Edits to a minibinder for a putative pre-16S rRNA nuclease

The target is a putative pre-16S rRNA nuclease from a Marinimicrobia bacterium.

Target sequence: MRLYMFLQEGKLVLSQVKSYLKSLKRNGMNDSRIMGIDYGTRKIGIAISDPLKIISYPYKTIDVKKTPDYISEIKKIITEKKIESIVVGYPITLSGNHSKQTEVTEKFINKIMSDLGIPVYKCDERLSSQEAKRYLKEQNIKTGHNKEKIDQMSASLILRQFLSTHYR

Starting minibinder, the first template: DEELPELLAGLSPDEQFDVANFAFQQQPPRLSPEYVERFRRYARDFLEENGPAGREYAEAMFRSIEVFAQ

Co-folded model of the target and the binder:
Amino acid sequence: MRLYMFLQEGKLVLSQVKSYLKSLKRNGMNDSRIMGIDYGTRKIGIAISDPLKIISYPYKTIDVKKTPDYISEIKKIITEKKIESIVVGYPITLSGNHSKQTEVTEKFINKIMSDLGIPVYKCDERLSSQEAKRYLKEQNIKTGHNKEKIDQMSASLILRQFLSTHYR
Amino acid sequence: DEELPELLAGLSPDEQFDVANFAFQQQPPRLSPEYVERFRRYARDFLEENGPAGREYAEAMFRSIEVFAQ
Repeated sequence: MRLYMFLQEGKLVLSQVKSYLKSLKRNGMNDSRIMGIDYGTRKIGIAISDPLKIISYPYKTIDVKKTPDYISEIKKIITEKKIESIVVGYPITLSGNHSKQTEVTEKFINKIMSDLGIPVYKCDERLSSQEAKRYLKEQNIKTGHNKEKIDQMSASLILRQFLSTHYR
Repeated sequence: DEELPELLAGLSPDEQFDVANFAFQQQPPRLSPEYVERFRRYARDFLEENGPAGREYAEAMFRSIEVFAQ
């Protein structure tokens, strides 16, 4: 009932929503999802897709200091949300060289590939960060003080880029 | 709309969450403060209606507002 009212008020996209609903019902609505990860030594941003792999949304942020066993937390999400694969943002300099953050992220990727037993993909984080800055600029938001918002967007944008490339 | 109620029939909370987020992301949320507030209200109602089981989804909707709508 409340979902009906929300959708009716958003009339501009109603045909798209109805098409999505038909696809969701036809596709077996218990299908798997994809997880996006923005890894940091202090915080880990997690986004998940819908079952049709069309959208991404920010799901959770793990504070590494407060969660020493963050791998176990990721495993719980994988089980609960039926995650079939993981996409990790991979920081590469514009020249293609590795940075210290690249090395830290590579170690993280190797650890989760070893521990989780599901496919893990790398996604070029440069495009995600550029997209976040462009999006904020289009909304006429000054980017100088919006680094936190850019960081908050990262996991969701990493996953969105992956979905747009692999699941049109 | 005569088709929409039938399409919405029997949706689980997971499916309701996915549909609501899909709809939210199809709108230009940063350009319509009214639409953002309607989505925020929906998220609050989702939390109240589904209790602890819906908390994680409601929190994800609030995060989507922070990320996509400023």

All structures and binding outcomes here come from computed models, not from measurements.

What happens to binding with aspartate in place of the binder's Tyr57? Result: Predicted binding increases, and this mutant becomes the template. The tyrosine, in helix 4, hydrogen-bonds to target Lys81. Aspartate forms a salt bridge there and hydrogen-bonds to target Tyr59, while binder Asp14 also pairs with Lys81. A short polar side chain seems to suit this spot.

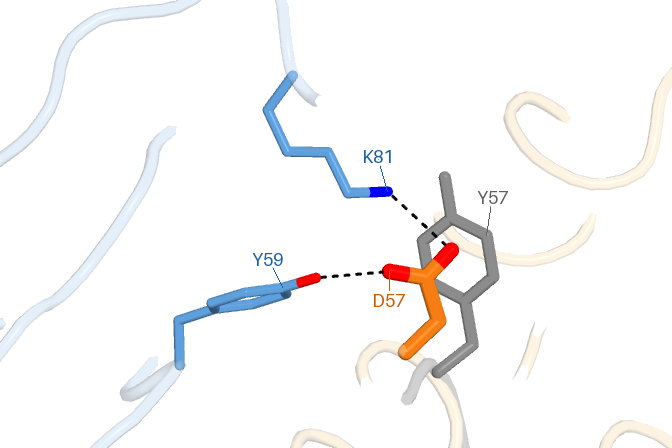
Aspartate in place of Tyr57 near target Tyr59 and Lys81, with the old side chain gray, the new one orange and target residues blue. In every panel, a dashed line is a polar contact in that particular model; the text counts only contacts that most of the models share.

Does binding get worse or better with proline in place of Phe39? Result: Far worse, the model predicts. Both residues lie against target Phe6, but proline offers less surface and lacks the backbone NH a helix needs, so it may distort helix 3.

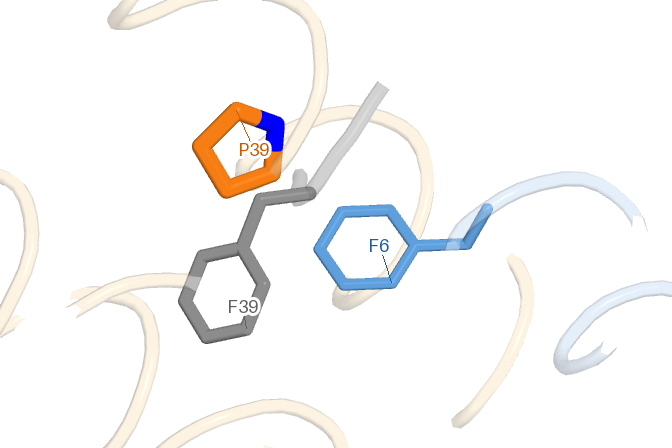
Proline in place of Phe39, beside target Phe6.

Would a mutant with proline in place of Arg63 and alanine in place of Glu66 bind more weakly than the template, or more strongly? Result: More weakly, by prediction. In helix 4, the arginine's contacts with target Pro58, Lys60 and Thr61 give way to proline's with Ile141 and Lys149. Alanine loses the glutamate's faint contacts. Proline may disturb the helix, but the edits cannot be separated.

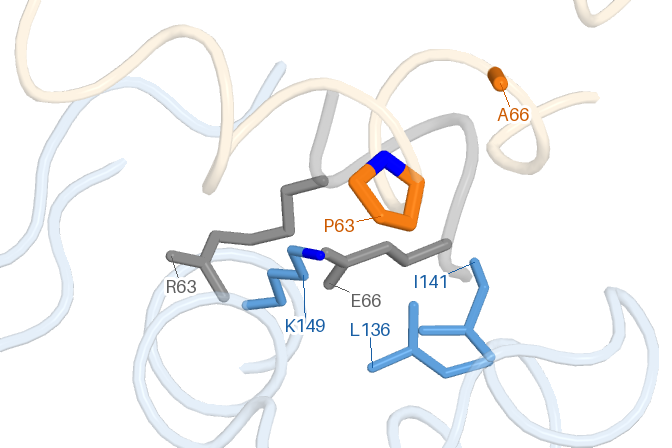
Proline in place of Arg63 and alanine in place of Glu66, with target Leu136, Ile141 and Lys149, the old binder overlaid on the new pose.

What follows from tryptophan in place of Asp45 and lysine in place of Glu66? Result: Predicted binding stays put, and so does the template. Tryptophan, in helix 3, gives up a salt bridge to target Arg2 but still rests against it. Position 66 only grazes target Lys149 and Gln152 with either charge.

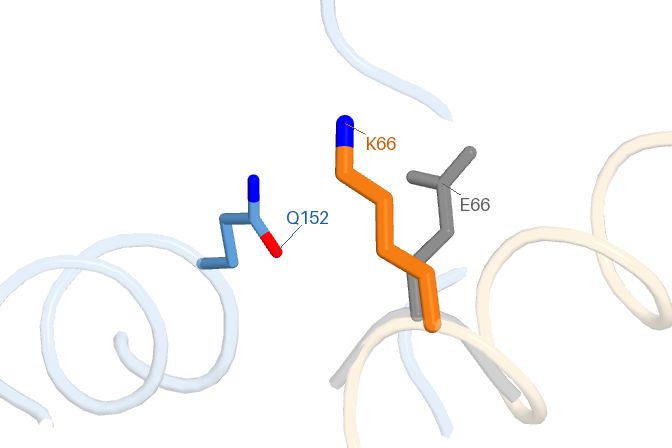
Lysine in place of Glu66, near target Gln152.

Is binding worse or better with glutamate in place of Tyr35? Result: Worse, according to the model. The tyrosine in helix 3 covers target Phe6, whereas glutamate only brushes Lys11. A charged group is probably a poor substitute for a ring on this hydrophobic patch.

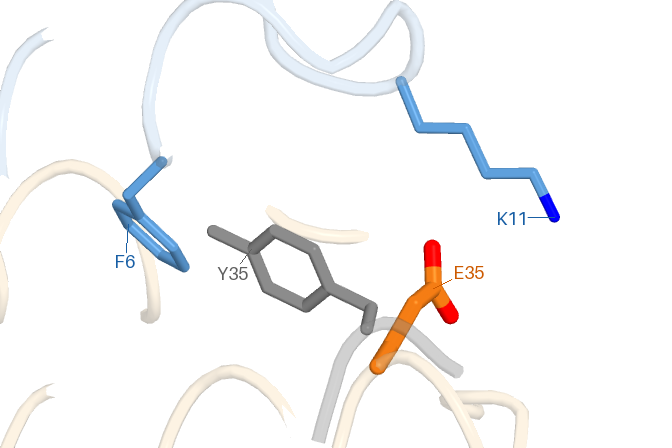
Glutamate in place of Tyr35, with target Phe6 and Lys11.

Would asparagine in place of Asp18 weaken binding or strengthen it? Result: Weaken it, the prediction says. Asparagine, in helix 2, keeps touching target Pro51 and adds Tyr20, but loses the salt bridge to Arg33. Binder Asp14 switches to Arg33 from target Lys81, so the missing charge seems to cost a pairing overall.

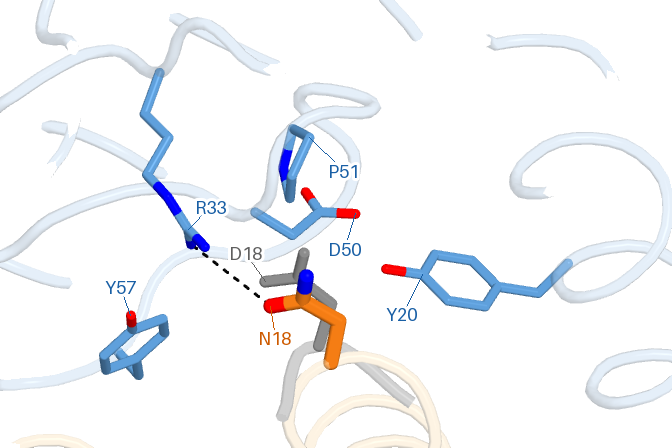
Asparagine in place of Asp18, among target Tyr20, Arg33, Asp50, Pro51 and Tyr57.

What happens with glutamate in place of Arg63 and arginine in place of Phe68? Result: Modelled binding hardly moves, and the template stays. Glutamate loses the hydrogen bond to target Thr61, and the new arginine leaves target Pro58 to skim Gln139. The contacts do not explain why these losses are tolerated.

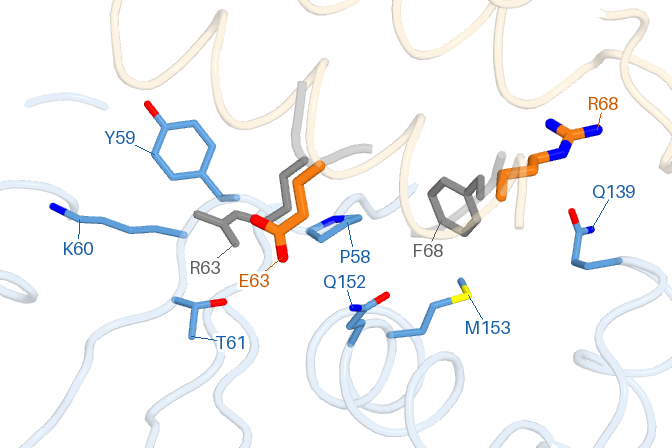
Glutamate in place of Arg63 and arginine in place of Phe68, with target residues including Pro58, Thr61 and Gln139.

Does asparagine in place of Asp57 make binding worse or better? Result: Neither, in the model, so aspartate stays. A hydrogen bond to target Lys81 replaces the salt bridge, and the bond to target Tyr59 goes. A compact polar group may matter more here than charge.

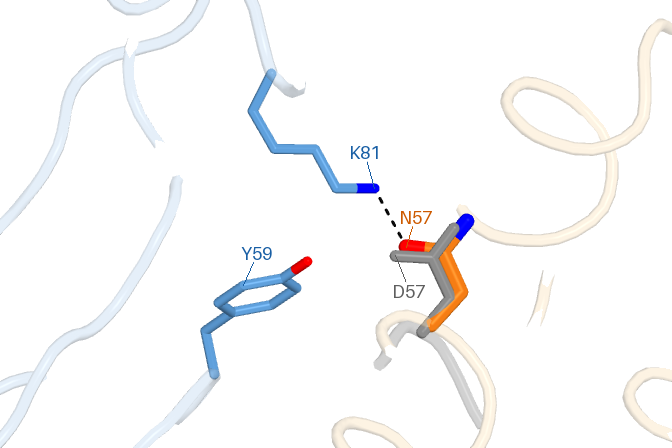
Asparagine in place of Asp57, near target Tyr59 and Lys81.

Would valine in place of Leu4, with isoleucine in place of Asp57, give weaker or stronger binding? Result: Much weaker predicted binding. The shorter valine, in helix 1, keeps target Tyr4 and Leu14 but trades Leu7 for Lys18. Isoleucine cannot make the polar bonds to target Tyr59 and Lys81. Either edit could be responsible.

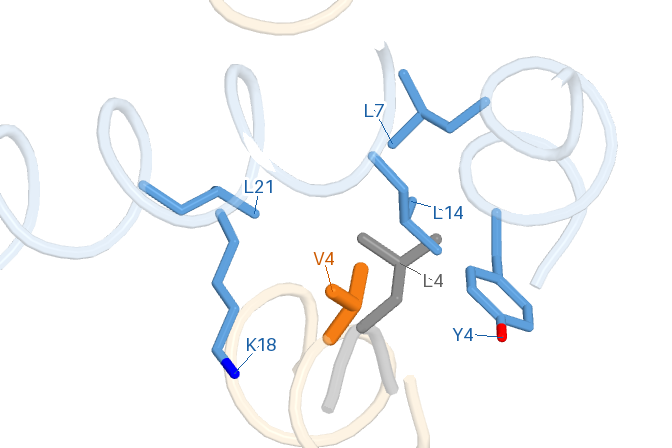
Valine in place of Leu4, among target Tyr4, Leu7, Leu14, Lys18 and Leu21.

What do valine in place of Ala23 and isoleucine in place of Leu31 do to binding? Result: It is predicted to decrease. Valine, in helix 2, presses on target Phe6, Leu7 and Val17, which alanine only grazes, while binder Phe22 loses Val17. Position 31, in a loop, has little contact either way. Crowding is plausible, though neither edit is tested alone.

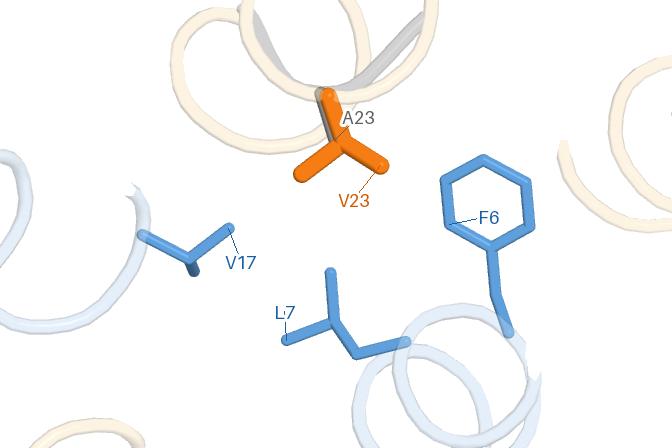
Valine in place of Ala23, against target Phe6, Leu7 and Val17.

Is the mutant with tyrosine in place of Phe17 and methionine in place of Gln25 worse or better? Result: Worse, as modelled. In helix 2, tyrosine keeps target Tyr57 but loses Tyr59, and methionine cannot repeat glutamine's hydrogen bond to the backbone of target Ser56. Both losses may contribute.

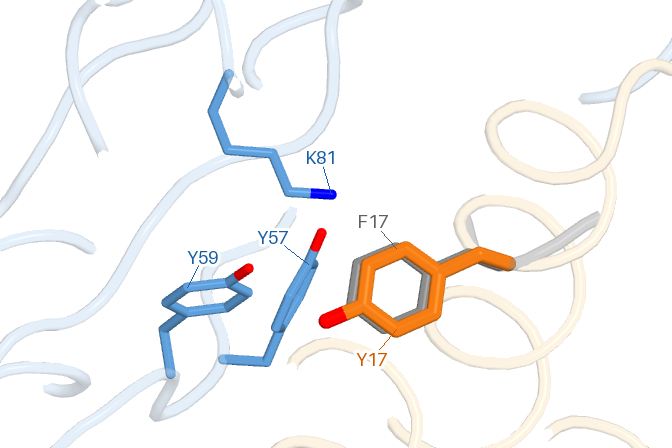
Tyrosine in place of Phe17, near target Tyr57, Tyr59 and Lys81.

Would phenylalanine in place of Arg30 bind more weakly or more strongly? Result: The predictions are roughly equal, and the template is kept. Either side chain at this loop position only brushes target Gln139, so its chemistry probably matters little.

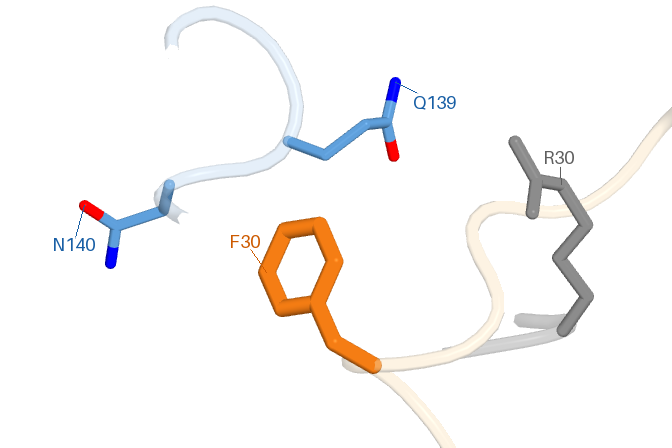
Phenylalanine in place of Arg30, near target Gln139 and Asn140, the old binder overlaid on the new pose.

What happens with asparagine in place of Tyr42 and leucine in place of Arg63? Result: Predicted binding falls sharply. Tyrosine, in helix 3, lies against target Arg2 and Leu3, while asparagine reaches only Phe6. Leucine abandons the target strand around Lys60 for Asn146, Lys149 and Met153. Losing the ring may be costly, but the edits' shares are unknown.

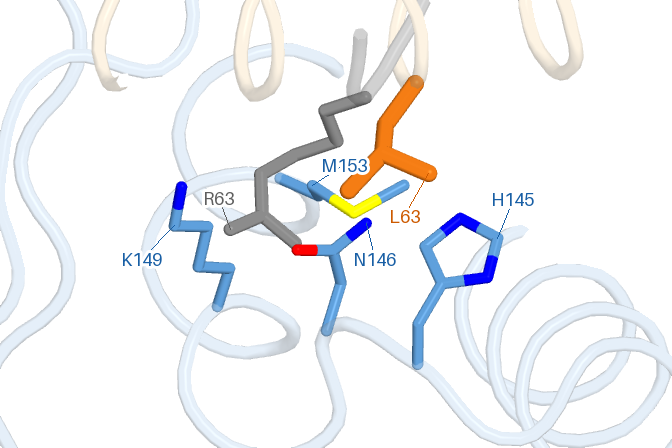
Leucine in place of Arg63, with target His145, Asn146, Lys149 and Met153, the old binder overlaid on the new pose.

Is binding worse or better with isoleucine in place of Asn21 and glutamine in place of Glu56? Result: Neither, by prediction, so the template stands. Position 21 touches target Tyr57 either way. Glutamine, in helix 4, gives up a salt bridge to target Lys60 but hydrogen-bonds to the Tyr59 backbone and escapes repulsion from Glu73 and Glu80. These effects may cancel.

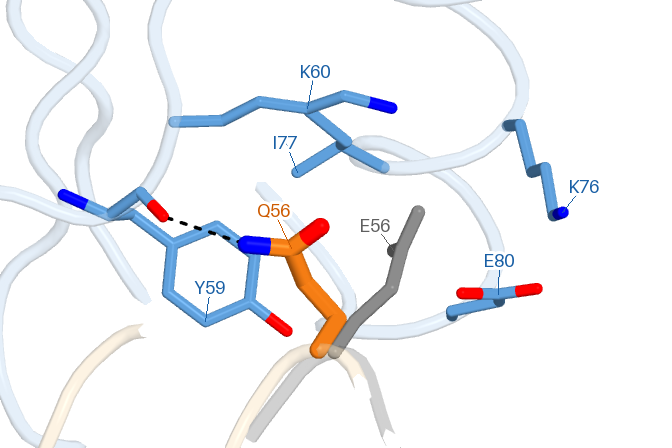
Glutamine in place of Glu56, among target Tyr59, Lys60, Lys76, Ile77 and Glu80.

Would arginine in place of Pro5, with glutamine in place of Pro28, bind more weakly or more strongly? Result: More strongly, the model predicts, and this mutant is the new template. Arginine rests on target Tyr4 as proline does, and binder Asp1 gains a backbone hydrogen bond to that tyrosine. Glutamine, in a loop, just reaches target Tyr135. Removing prolines may let the backbone settle, but neither edit can be credited alone.

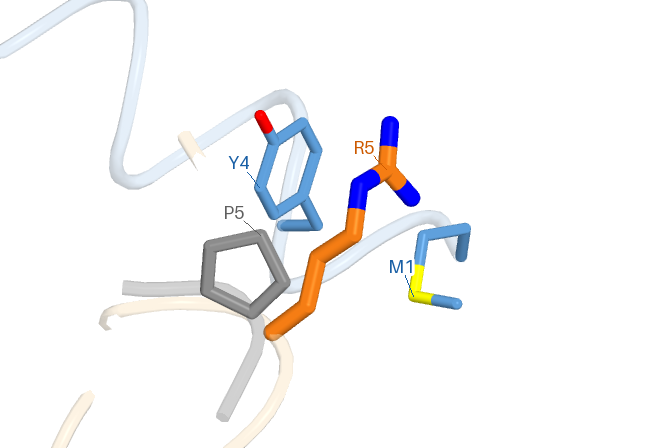
Arginine in place of Pro5, beside target Met1 and Tyr4.

What happens with arginine in place of Phe68, this time alone? Result: Predicted binding drops steeply. Phenylalanine touches target Pro58 and Tyr135, whereas arginine hydrogen-bonds to Tyr135 but loses Pro58. The earlier mutant pairing it with glutamate in place of Arg63 loses Pro58 too and holds level, so the cost seems to depend on the rest of the binder.

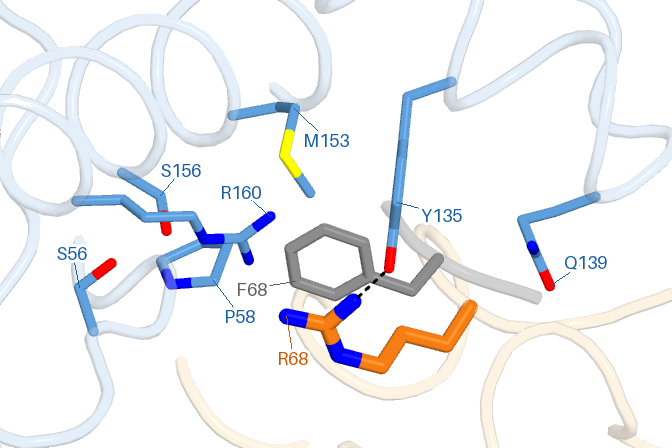
Arginine in place of Phe68, with target residues including Pro58, Tyr135 and Arg160.

Does asparagine in place of Arg30 make binding worse or better? Result: The model suggests neither, and the edit is not kept. Arginine has no lasting contact in this template, and asparagine's new contact with target Leu12 brings no evident benefit.

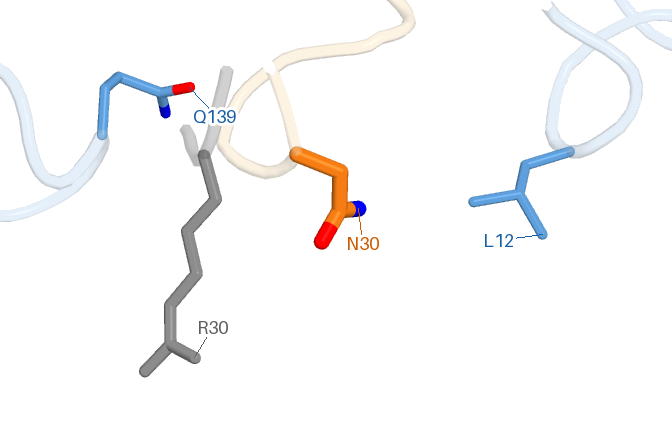
Asparagine in place of Arg30, with target Leu12 and Gln139.

Would glutamine in place of Glu15 weaken or strengthen binding? Result: Predicted binding is about equal, leaving the template unchanged. Both side chains lie against target Leu24 from helix 2, a contact that presumably needs no charge.

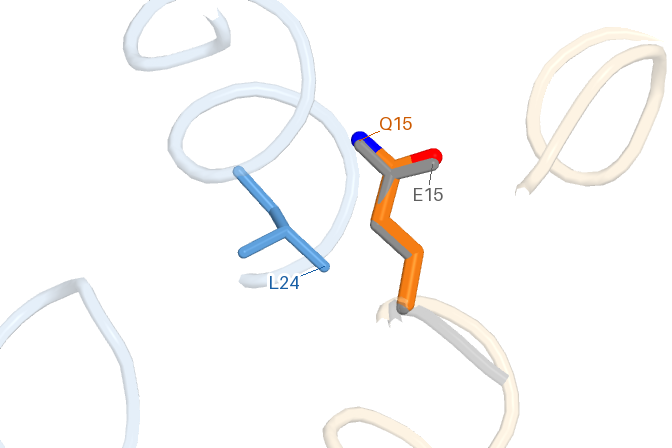
Glutamine in place of Glu15, beside target Leu24.

The best design carries aspartate in place of Tyr57, arginine in place of Pro5 and glutamine in place of Pro28. Its predicted binding is far better than the start's, and its interface is modelled with confidence.

Final sequence: DEELRELLAGLSPDEQFDVANFAFQQQQPRLSPEYVERFRRYARDFLEENGPAGREDAEAMFRSIEVFAQ

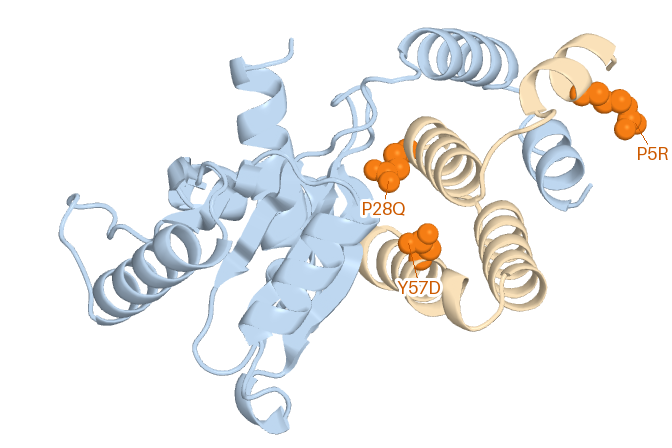
The final complex, with the target pale blue, the binder pale orange and side chains that differ from the start as orange spheres.

What does this target want from a binder? The predictions favor aromatic rings at binder positions 35 and 39, and probably 42, against the target helix bearing Leu3 and Phe6. Binder Leu4, Leu7, Leu8, Val19 and Phe22 cover the hydrophobic surface around target Leu7, Val17 and Leu21, though none is tested alone. The models also favor an acid at binder position 18 for target Arg33, a short polar residue at 57 for target Lys81, and, in the final design, phenylalanine at 68 for target Pro58 and Tyr135.

Binder positions 15 and 30 tolerate the edits tried. Evidence from paired edits leans toward keeping Phe17, Ala23 and Gln25, and replacing the prolines at 5 and 28. The predictions argue against adding proline within helices 3 and 4, putting a charge at 35, or removing the charge at 18.